# Reading an antibody interface on a Methylobacterium DUF6894 protein

The target, a DUF6894 domain-containing protein from Methylobacterium, had this sequence: MPRYFFDIHDGEFLQDKDGLELANLSAARAEARRALTGLIGCCDEAKDAAHVRVDVRCEGGQRLLAATLLLVVEDIQAASLP

The starting binder was an antibody Fv with these heavy and light variable domains: VH: EVQLVESGGGLVQPGGSLRLSCAASGFTLDSRWMHWVRQAPGKGLEWVASIKASRGSISYADSVKGRFTISADTSKNTAYLQMNSLRAEDTAVYYCARATLHLDHLKISQYFAYWGQGTLVTVSS VL: DIQMTQSPSSLSASVGDRVTITCRASQSVSSNFLAWYQQKPGKAPKLLIYSTNKLQSGVPSRFSGSRSGTDFTLTISSLQPEDFATYYCQQQVDLYPWTFGQGTKVELK

Co-folded model of the target and the binder:
Amino acid sequence: MPRYFFDIHDGEFLQDKDGLELANLSAARAEARRALTGLIGCCDEAKDAAHVRVDVRCEGGQRLLAATLLLVVEDIQAASLP
Amino acid sequence: EVQLVESGGGLVQPGGSLRLSCAASGFTLDSRWMHWVRQAPGKGLEWVASIKASRGSISYADSVKGRFTISADTSKNTAYLQMNSLRAEDTAVYYCARATLHLDHLKISQYFAYWGQGTLVTVSS
Amino acid sequence: DIQMTQSPSSLSASVGDRVTITCRASQSVSSNFLAWYQQKPGKAPKLLIYSTNKLQSGVPSRFSGSRSGTDFTLTISSLQPEDFATYYCQQQVDLYPWTFGQGTKVELK
């Protein structure tokens, strides 16, 4: 099975040195999505705006896809509220 | 060289407050996970709170939620622990630690490779 | 929450002995996210092993880690005078809480 590497960008860069053996790129895409949701949902508090990115590489080092998850929380208030 | 230096410990009465500082050098702390870990006299280690300043991510142990606040001032490269409503059971040496991350099968773990010397907090009437 | 129970709570040993310390997770875990720390009186903990069996830089090769099911083991193959200390395991599962074992004190016989 091909080996795919999942580099994480979350304010700092974490290079995947181990990788995962997965059936194909479609499986790697699914794993990237799952990893992104796990990274965003981690904590008691967080900023109202955040983004994390996962880059998927093949064994030869070529970047195959990048997935980014963006979270934005906005207050909905009228400017005239007392 | 990575260094962490805690300060601000001391004697305080129950119900009182203290602010601990963790001054970091040899790295910029804003994108790193920083932690407070405490150890009551003669007891084991207990995780207290964590912050990743760049993302504003914060977590607390149940024993301190609502009483303690972790923060960071990235311009001073310093993490803080504001401790309010202190209790006798909060008496401990408080350590500051920087996590090192390990990625294994798309899961990230944190282990504490860097520790400060600790600062003693005594809560006594 | 996953609780970590260390055994034994203390032990006495002689220089040159093989020492084994166990840390048991209260539930089956799918990851190898366990670390071992050494702490001497009045000092901060020192990381020995991360990821179950990986030696931290500068740690002597007499220290090793292993896993069988929910049991994680720290082994000191030939105890040295500087190894008399208290040892803690630490596991992180699904972000937090970070859980430490209660400690194992290794004393000179």

The site combined acidic loop residues (target Asp10, Glu12, Asp16 and Asp18) with hydrophobic ones (target Phe6, Ile8, Leu14 and Leu39), and the binder met it mainly through heavy CDR2 and CDR3. Numbering is sequential along each chain, and residues not marked heavy or light belong to the target.

All structures and binding effects here were computed and would need experimental confirmation.

## The heavy-chain loops

For the first candidate, heavy S54W in CDR2, binding probably deteriorated sharply. Heavy Ser54 had hydrogen-bonded through its backbone to Lys47. The variant could not be placed reliably on the target, so crowding by the indole ring is only a guess. The starting design remained the running best.

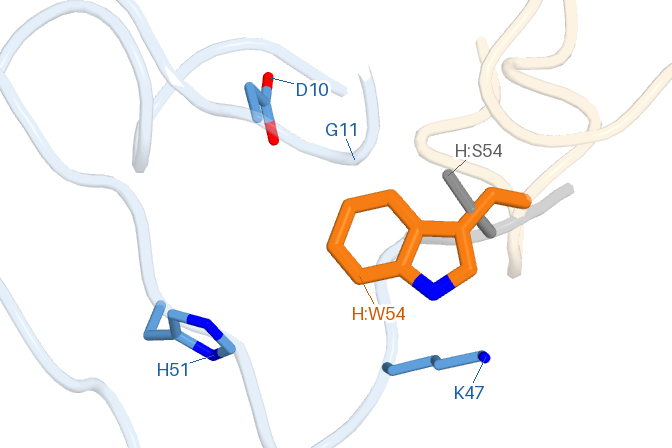
Heavy S54W laid onto the earlier pose near Asp10, Gly11, Lys47 and His51, with the old side chain gray, the new one orange and target residues blue. In every panel, a dashed line is a polar contact in that particular model; some don't hold up in repeat predictions, and the text doesn't count them.

Were the binder to take on heavy L29I and R32K in CDR1 with D104S and H105G in CDR3, the expected result would be improved binding. Heavy Asp104 had sat near the like charge of Asp18, whereas serine hydrogen-bonded to it. Heavy Gly105 traded histidine's packing on Leu20 for a backbone hydrogen bond to Asp16. Heavy Lys32 preserved a salt bridge to Glu12, and heavy position 29 made no lasting contact either way. Relieved repulsion plausibly helped, though no swap was isolated. All four entered the running best.

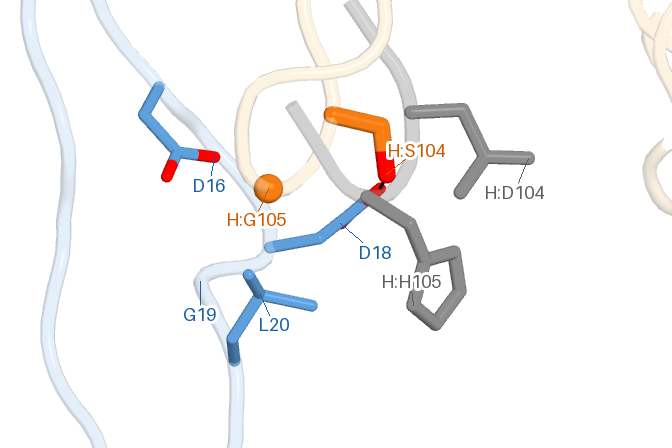
Heavy H105G and D104S beside Asp16, Asp18, Gly19 and Leu20.

According to the prediction, heavy L101R, L103W and L106F with light L95A, all in the CDR3 loops, made the binder worse at holding the target. Heavy Arg101 added salt bridges to Asp10 and Glu12, and light Ala95 rested on Cys42. However, heavy Trp103 lost Ile8 while reaching Phe6, and heavy Phe106 exchanged Phe6 and Ala35 for Leu20. The rings may have displaced the loop, since heavy Gly105 also lost its bond to Asp16.

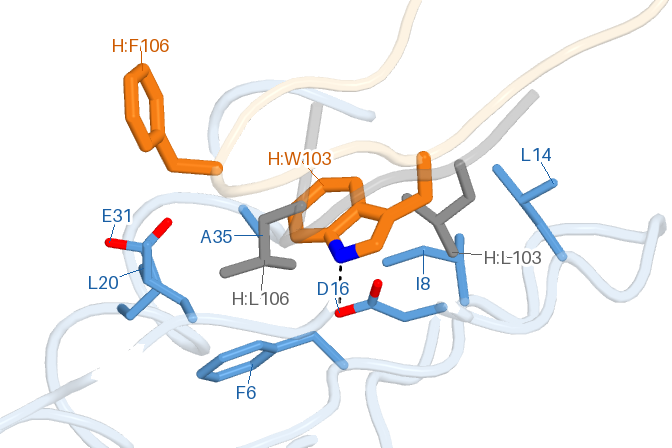
Heavy L103W and L106F among Phe6, Ile8, Leu14, Asp16, Leu20, Glu31 and Ala35.

Heavy R55N and G56L in CDR2, together with L103F and L106F, lowered predicted affinity greatly. They removed heavy Arg55's salt bridge to Asp10 and replaced leucines that had packed on Ile8, Leu14, Phe6 and Ala35. No trustworthy complex emerged, so the damage could not be assigned to one swap.

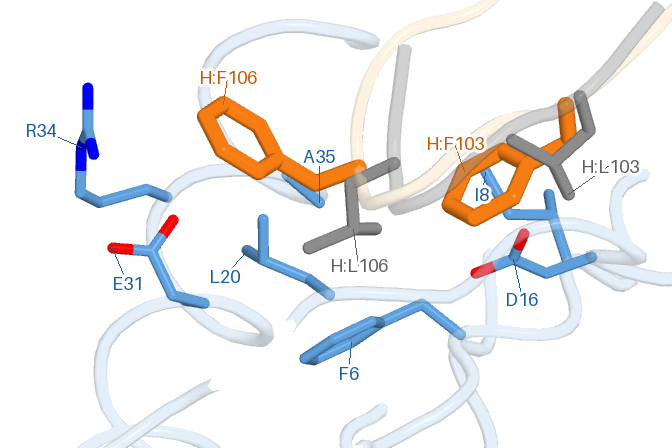
Heavy L106F and L103F near Phe6, Ile8, Asp16, Glu31 and Ala35.

## Light CDR2

For the light K54D variant, binding probably persisted about unchanged. The lysine had only grazed Asp18, and the aspartate made no stable contact, suggesting that this charge mattered little. The running best kept its lysine.

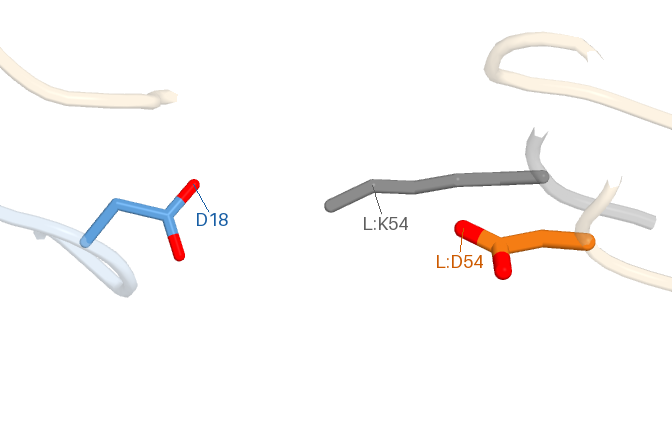
Light K54D with Asp18.

## Heavy position 55 and its surroundings

With heavy K32Y, R55S, L101R and G105H, spanning all three CDRs, the expected result was essentially no change in binding. Heavy Tyr32 lost the salt bridge to Glu12, heavy Ser55 kept only a backbone bond to Lys47, and heavy His105 exchanged Asp16 for Leu20. Heavy Arg101 paired with both Asp10 and Glu12, perhaps offsetting those losses. None of these swaps was retained.

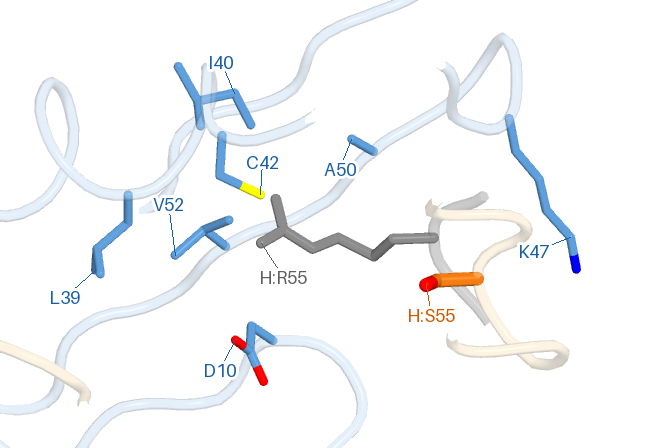
Heavy R55S near Asp10, Leu39, Ile40 and Lys47.

The prediction had heavy R55M with G56E holding the target less well. Heavy Met55 still lay against Asp10, but could neither pair with its charge nor hydrogen-bond to the Leu39 backbone as arginine had. Heavy Glu56 packed on Lys47, which glycine had only brushed, apparently without making up the difference.

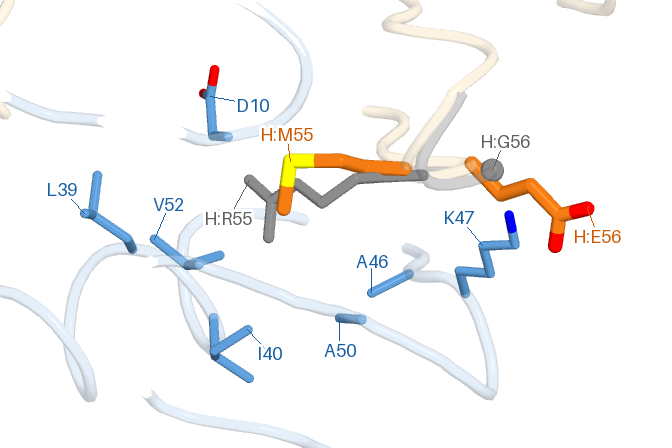
Heavy R55M and G56E near Asp10, Leu39, Ala46 and Lys47.

Heavy R55W, on its own, cut predicted affinity steeply. Tryptophan packed on Asp10, Leu39 and Val52 and kept the backbone bond to Lys47. Yet the salt bridge and the hydrogen bond to Leu39 disappeared, as did heavy Lys52's bond to the Asp10 backbone. Extra hydrophobic surface seemed a poor replacement for arginine's polar contacts.

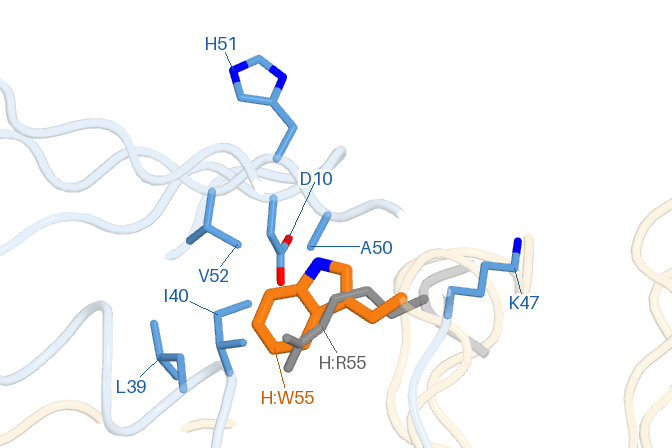
Heavy R55W among Asp10, Leu39, Lys47, His51 and Val52.

For heavy R55Y with S57G, binding probably deteriorated. Heavy Tyr55 packed on Asp10 and Ala50 but lacked arginine's salt bridge and bond to Leu39, while heavy Gly57 loosened serine's contact with Cys43. Either could have contributed, and a new hydrogen bond from heavy Ser54 to the Asp10 backbone did not rescue the candidate.

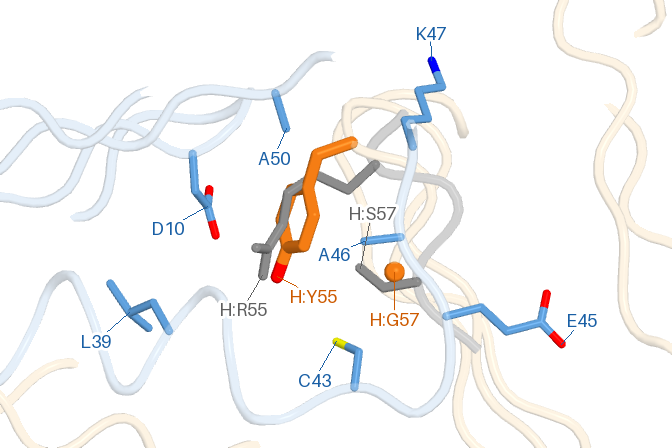
Heavy R55Y and S57G near Asp10, Leu39, Cys43, Lys47 and Ala50.

Adding heavy S54E, R55D and S59L in CDR2 with light L95I would be expected to weaken binding. Heavy Asp55 paired with Lys47 instead of Asp10, and heavy Glu54 lost its backbone bond to Lys47. Heavy Leu59 gained packing on Cys43, while light Ile95 lost a faint contact with Cys42. New acids near Asp10 were plausibly unfavorable. The second candidate remained the running best.

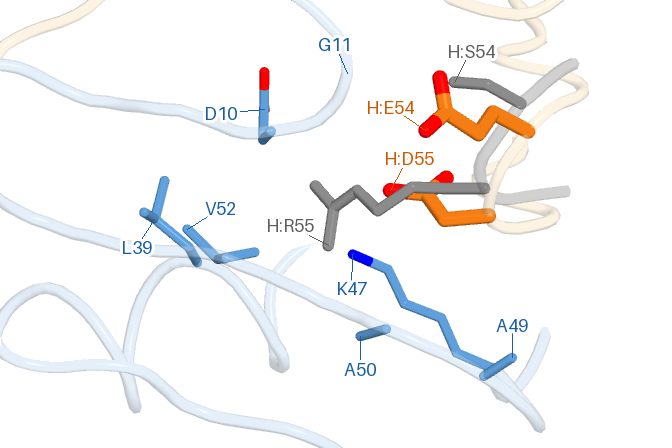
Heavy R55D and S54E near Asp10, Gly11, Leu39 and Lys47.

## Heavy CDR3 and its neighbors

According to the prediction, heavy G105K with L106K made the binder worse at holding the target. Heavy Lys106 formed a salt bridge with Glu31 but abandoned leucine's packing on Phe6 and Ala35, and heavy Lys105 lost the backbone bond to Asp16. Positive charge apparently could not stand in for those contacts.

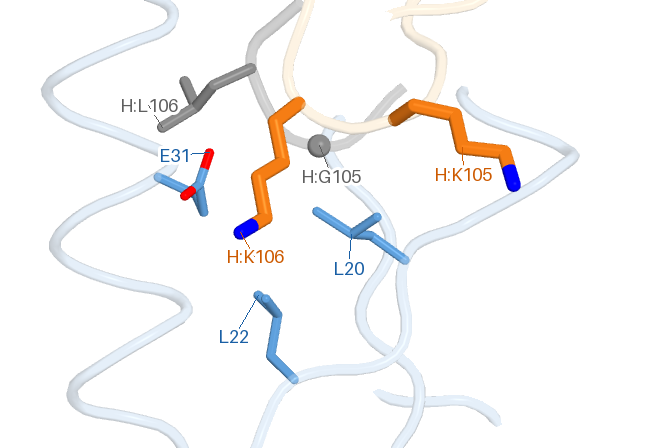
Heavy L106K and G105K near Leu20, Leu22 and Glu31, with the old binder laid onto the new pose.

Heavy L101R alone raised predicted affinity. Leucine had simply packed on Leu14. Arginine kept that contact, presumably through its aliphatic stem, and added salt bridges to Asp10 and Glu12. Some neighboring packing on Asp10 and Gly11 was lost, but this candidate became the running best. Its two earlier appearances showed how companion swaps can mask a useful one.

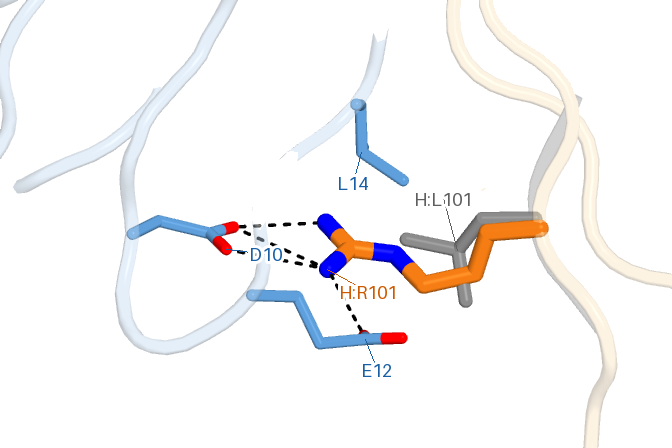
Heavy L101R with Asp10, Glu12 and Leu14.

For the heavy S104H variant, binding probably declined. Histidine still hydrogen-bonded to Asp18 but no longer packed against it, suggesting that the smaller serine fitted more closely. The serine stayed.

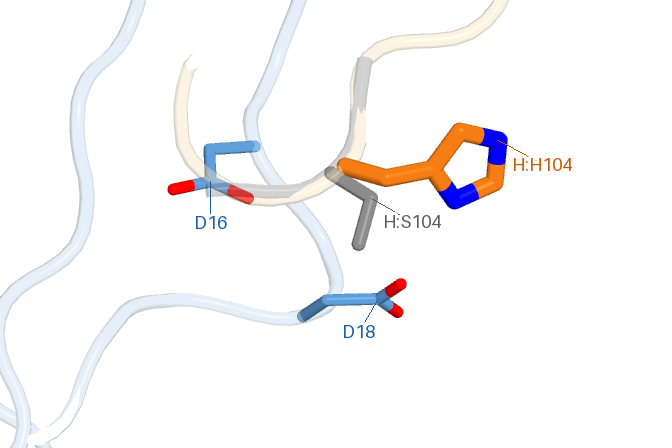
Heavy S104H beside Asp16 and Asp18.

Were the binder to take on heavy K52R in CDR2 and L103A in CDR3, the expected result would be stronger binding. Heavy Arg52 kept lysine's bonds to Asp10 but not Glu12. Heavy Ala103 retained Leu14 while releasing Ile8, Gln15 and Asp16. Nearby, heavy Arg55 gained hydrogen bonds to the Asp10 and His51 backbones and lost the one to Leu39. The loops may have settled differently, but these mixed changes did not clearly explain the gain or credit either swap. Both joined the running best.

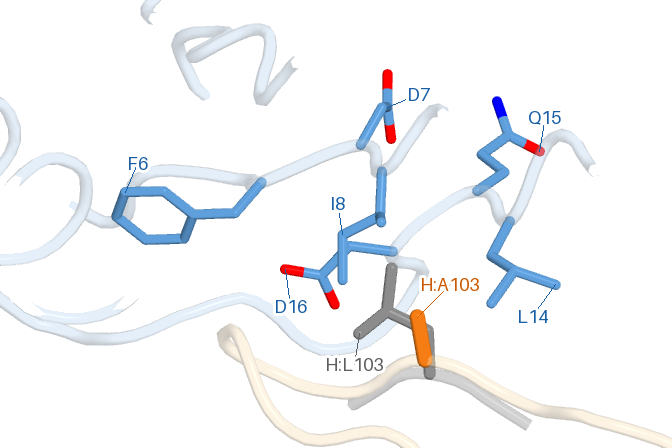
Heavy L103A near Phe6, Ile8, Leu14, Gln15 and Asp16.

Heavy R101Y with A103V was predicted to loosen the binder's hold. Heavy Tyr101 kept Leu14 but gave up the salt bridges to Asp10 and Glu12. Heavy Val103 added packing on Asp16 and a backbone bond to Lys17. Given the earlier single swap at heavy position 101, lost charge was the likelier cause.

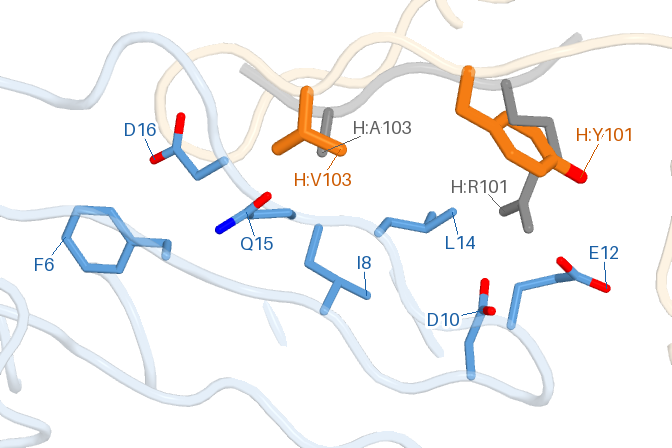
Heavy A103V and R101Y near Ile8, Asp10, Glu12, Leu14 and Asp16.

Heavy H102T with light L95R, both in CDR3 loops, left predicted affinity about unchanged. Neither position engaged the target consistently before or after. Light Lys54 lost a salt bridge it had by then formed with Asp18, at no evident cost. Neither swap was kept.

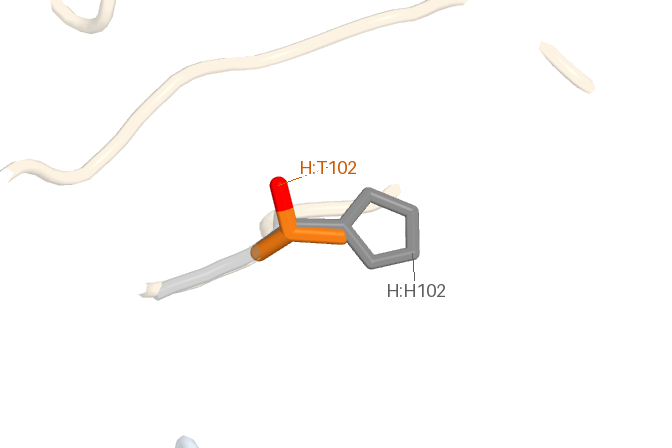
Heavy H102T, with no target residue close enough to be drawn.

## The whole interface

The best design overall was the fourteenth candidate, carrying heavy L29I, R32K, K52R, L101R, L103A, D104S and H105G. It was predicted to bind far better than the start, with a confidently modelled interface.

Its sequence was: VH: EVQLVESGGGLVQPGGSLRLSCAASGFTIDSKWMHWVRQAPGKGLEWVASIRASRGSISYADSVKGRFTISADTSKNTAYLQMNSLRAEDTAVYYCARATRHASGLKISQYFAYWGQGTLVTVSS VL: DIQMTQSPSSLSASVGDRVTITCRASQSVSSNFLAWYQQKPGKAPKLLIYSTNKLQSGVPSRFSGSRSGTDFTLTISSLQPEDFATYYCQQQVDLYPWTFGQGTKVELK

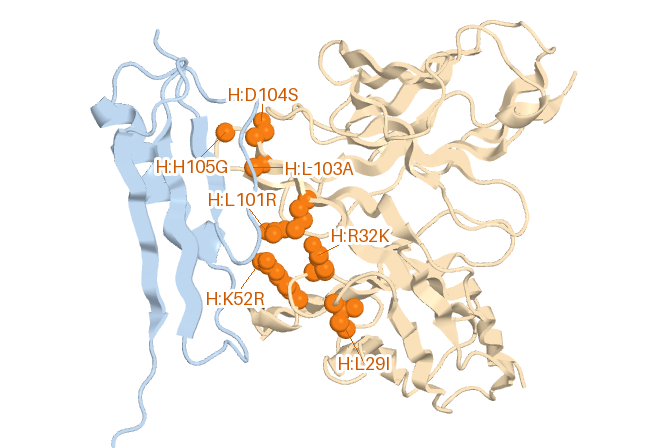
The final complex, with the target pale blue, the binder pale orange and side chains that differ from the start as orange spheres.

The predictions favored positive, hydrogen-bonding side chains around Asp10 and Glu12: heavy Lys32, Arg52, Arg55 and Arg101. Single swaps supported the last two directly, with heavy Arg55 finally bonding to the backbones of Asp10, Ile40 and His51. Near Asp16 and Asp18, they favored small, uncharged residues, heavy Ser104 and Gly105. The hydrophobic patch suited aliphatic side chains: heavy Ala103 on Leu14, heavy Leu106 on Phe6, Ala32, Ala35 and Val54, and heavy Ile108 on Ile8, Leu14 and Leu39.

The predictions argued against tryptophan at heavy 54 or 55 and histidine at heavy 104. Less directly, because the swaps came in groups, they disfavored aromatics at heavy 103 and 106, lysine at heavy 106, and acidic side chains facing Asp10 or placed at heavy 104.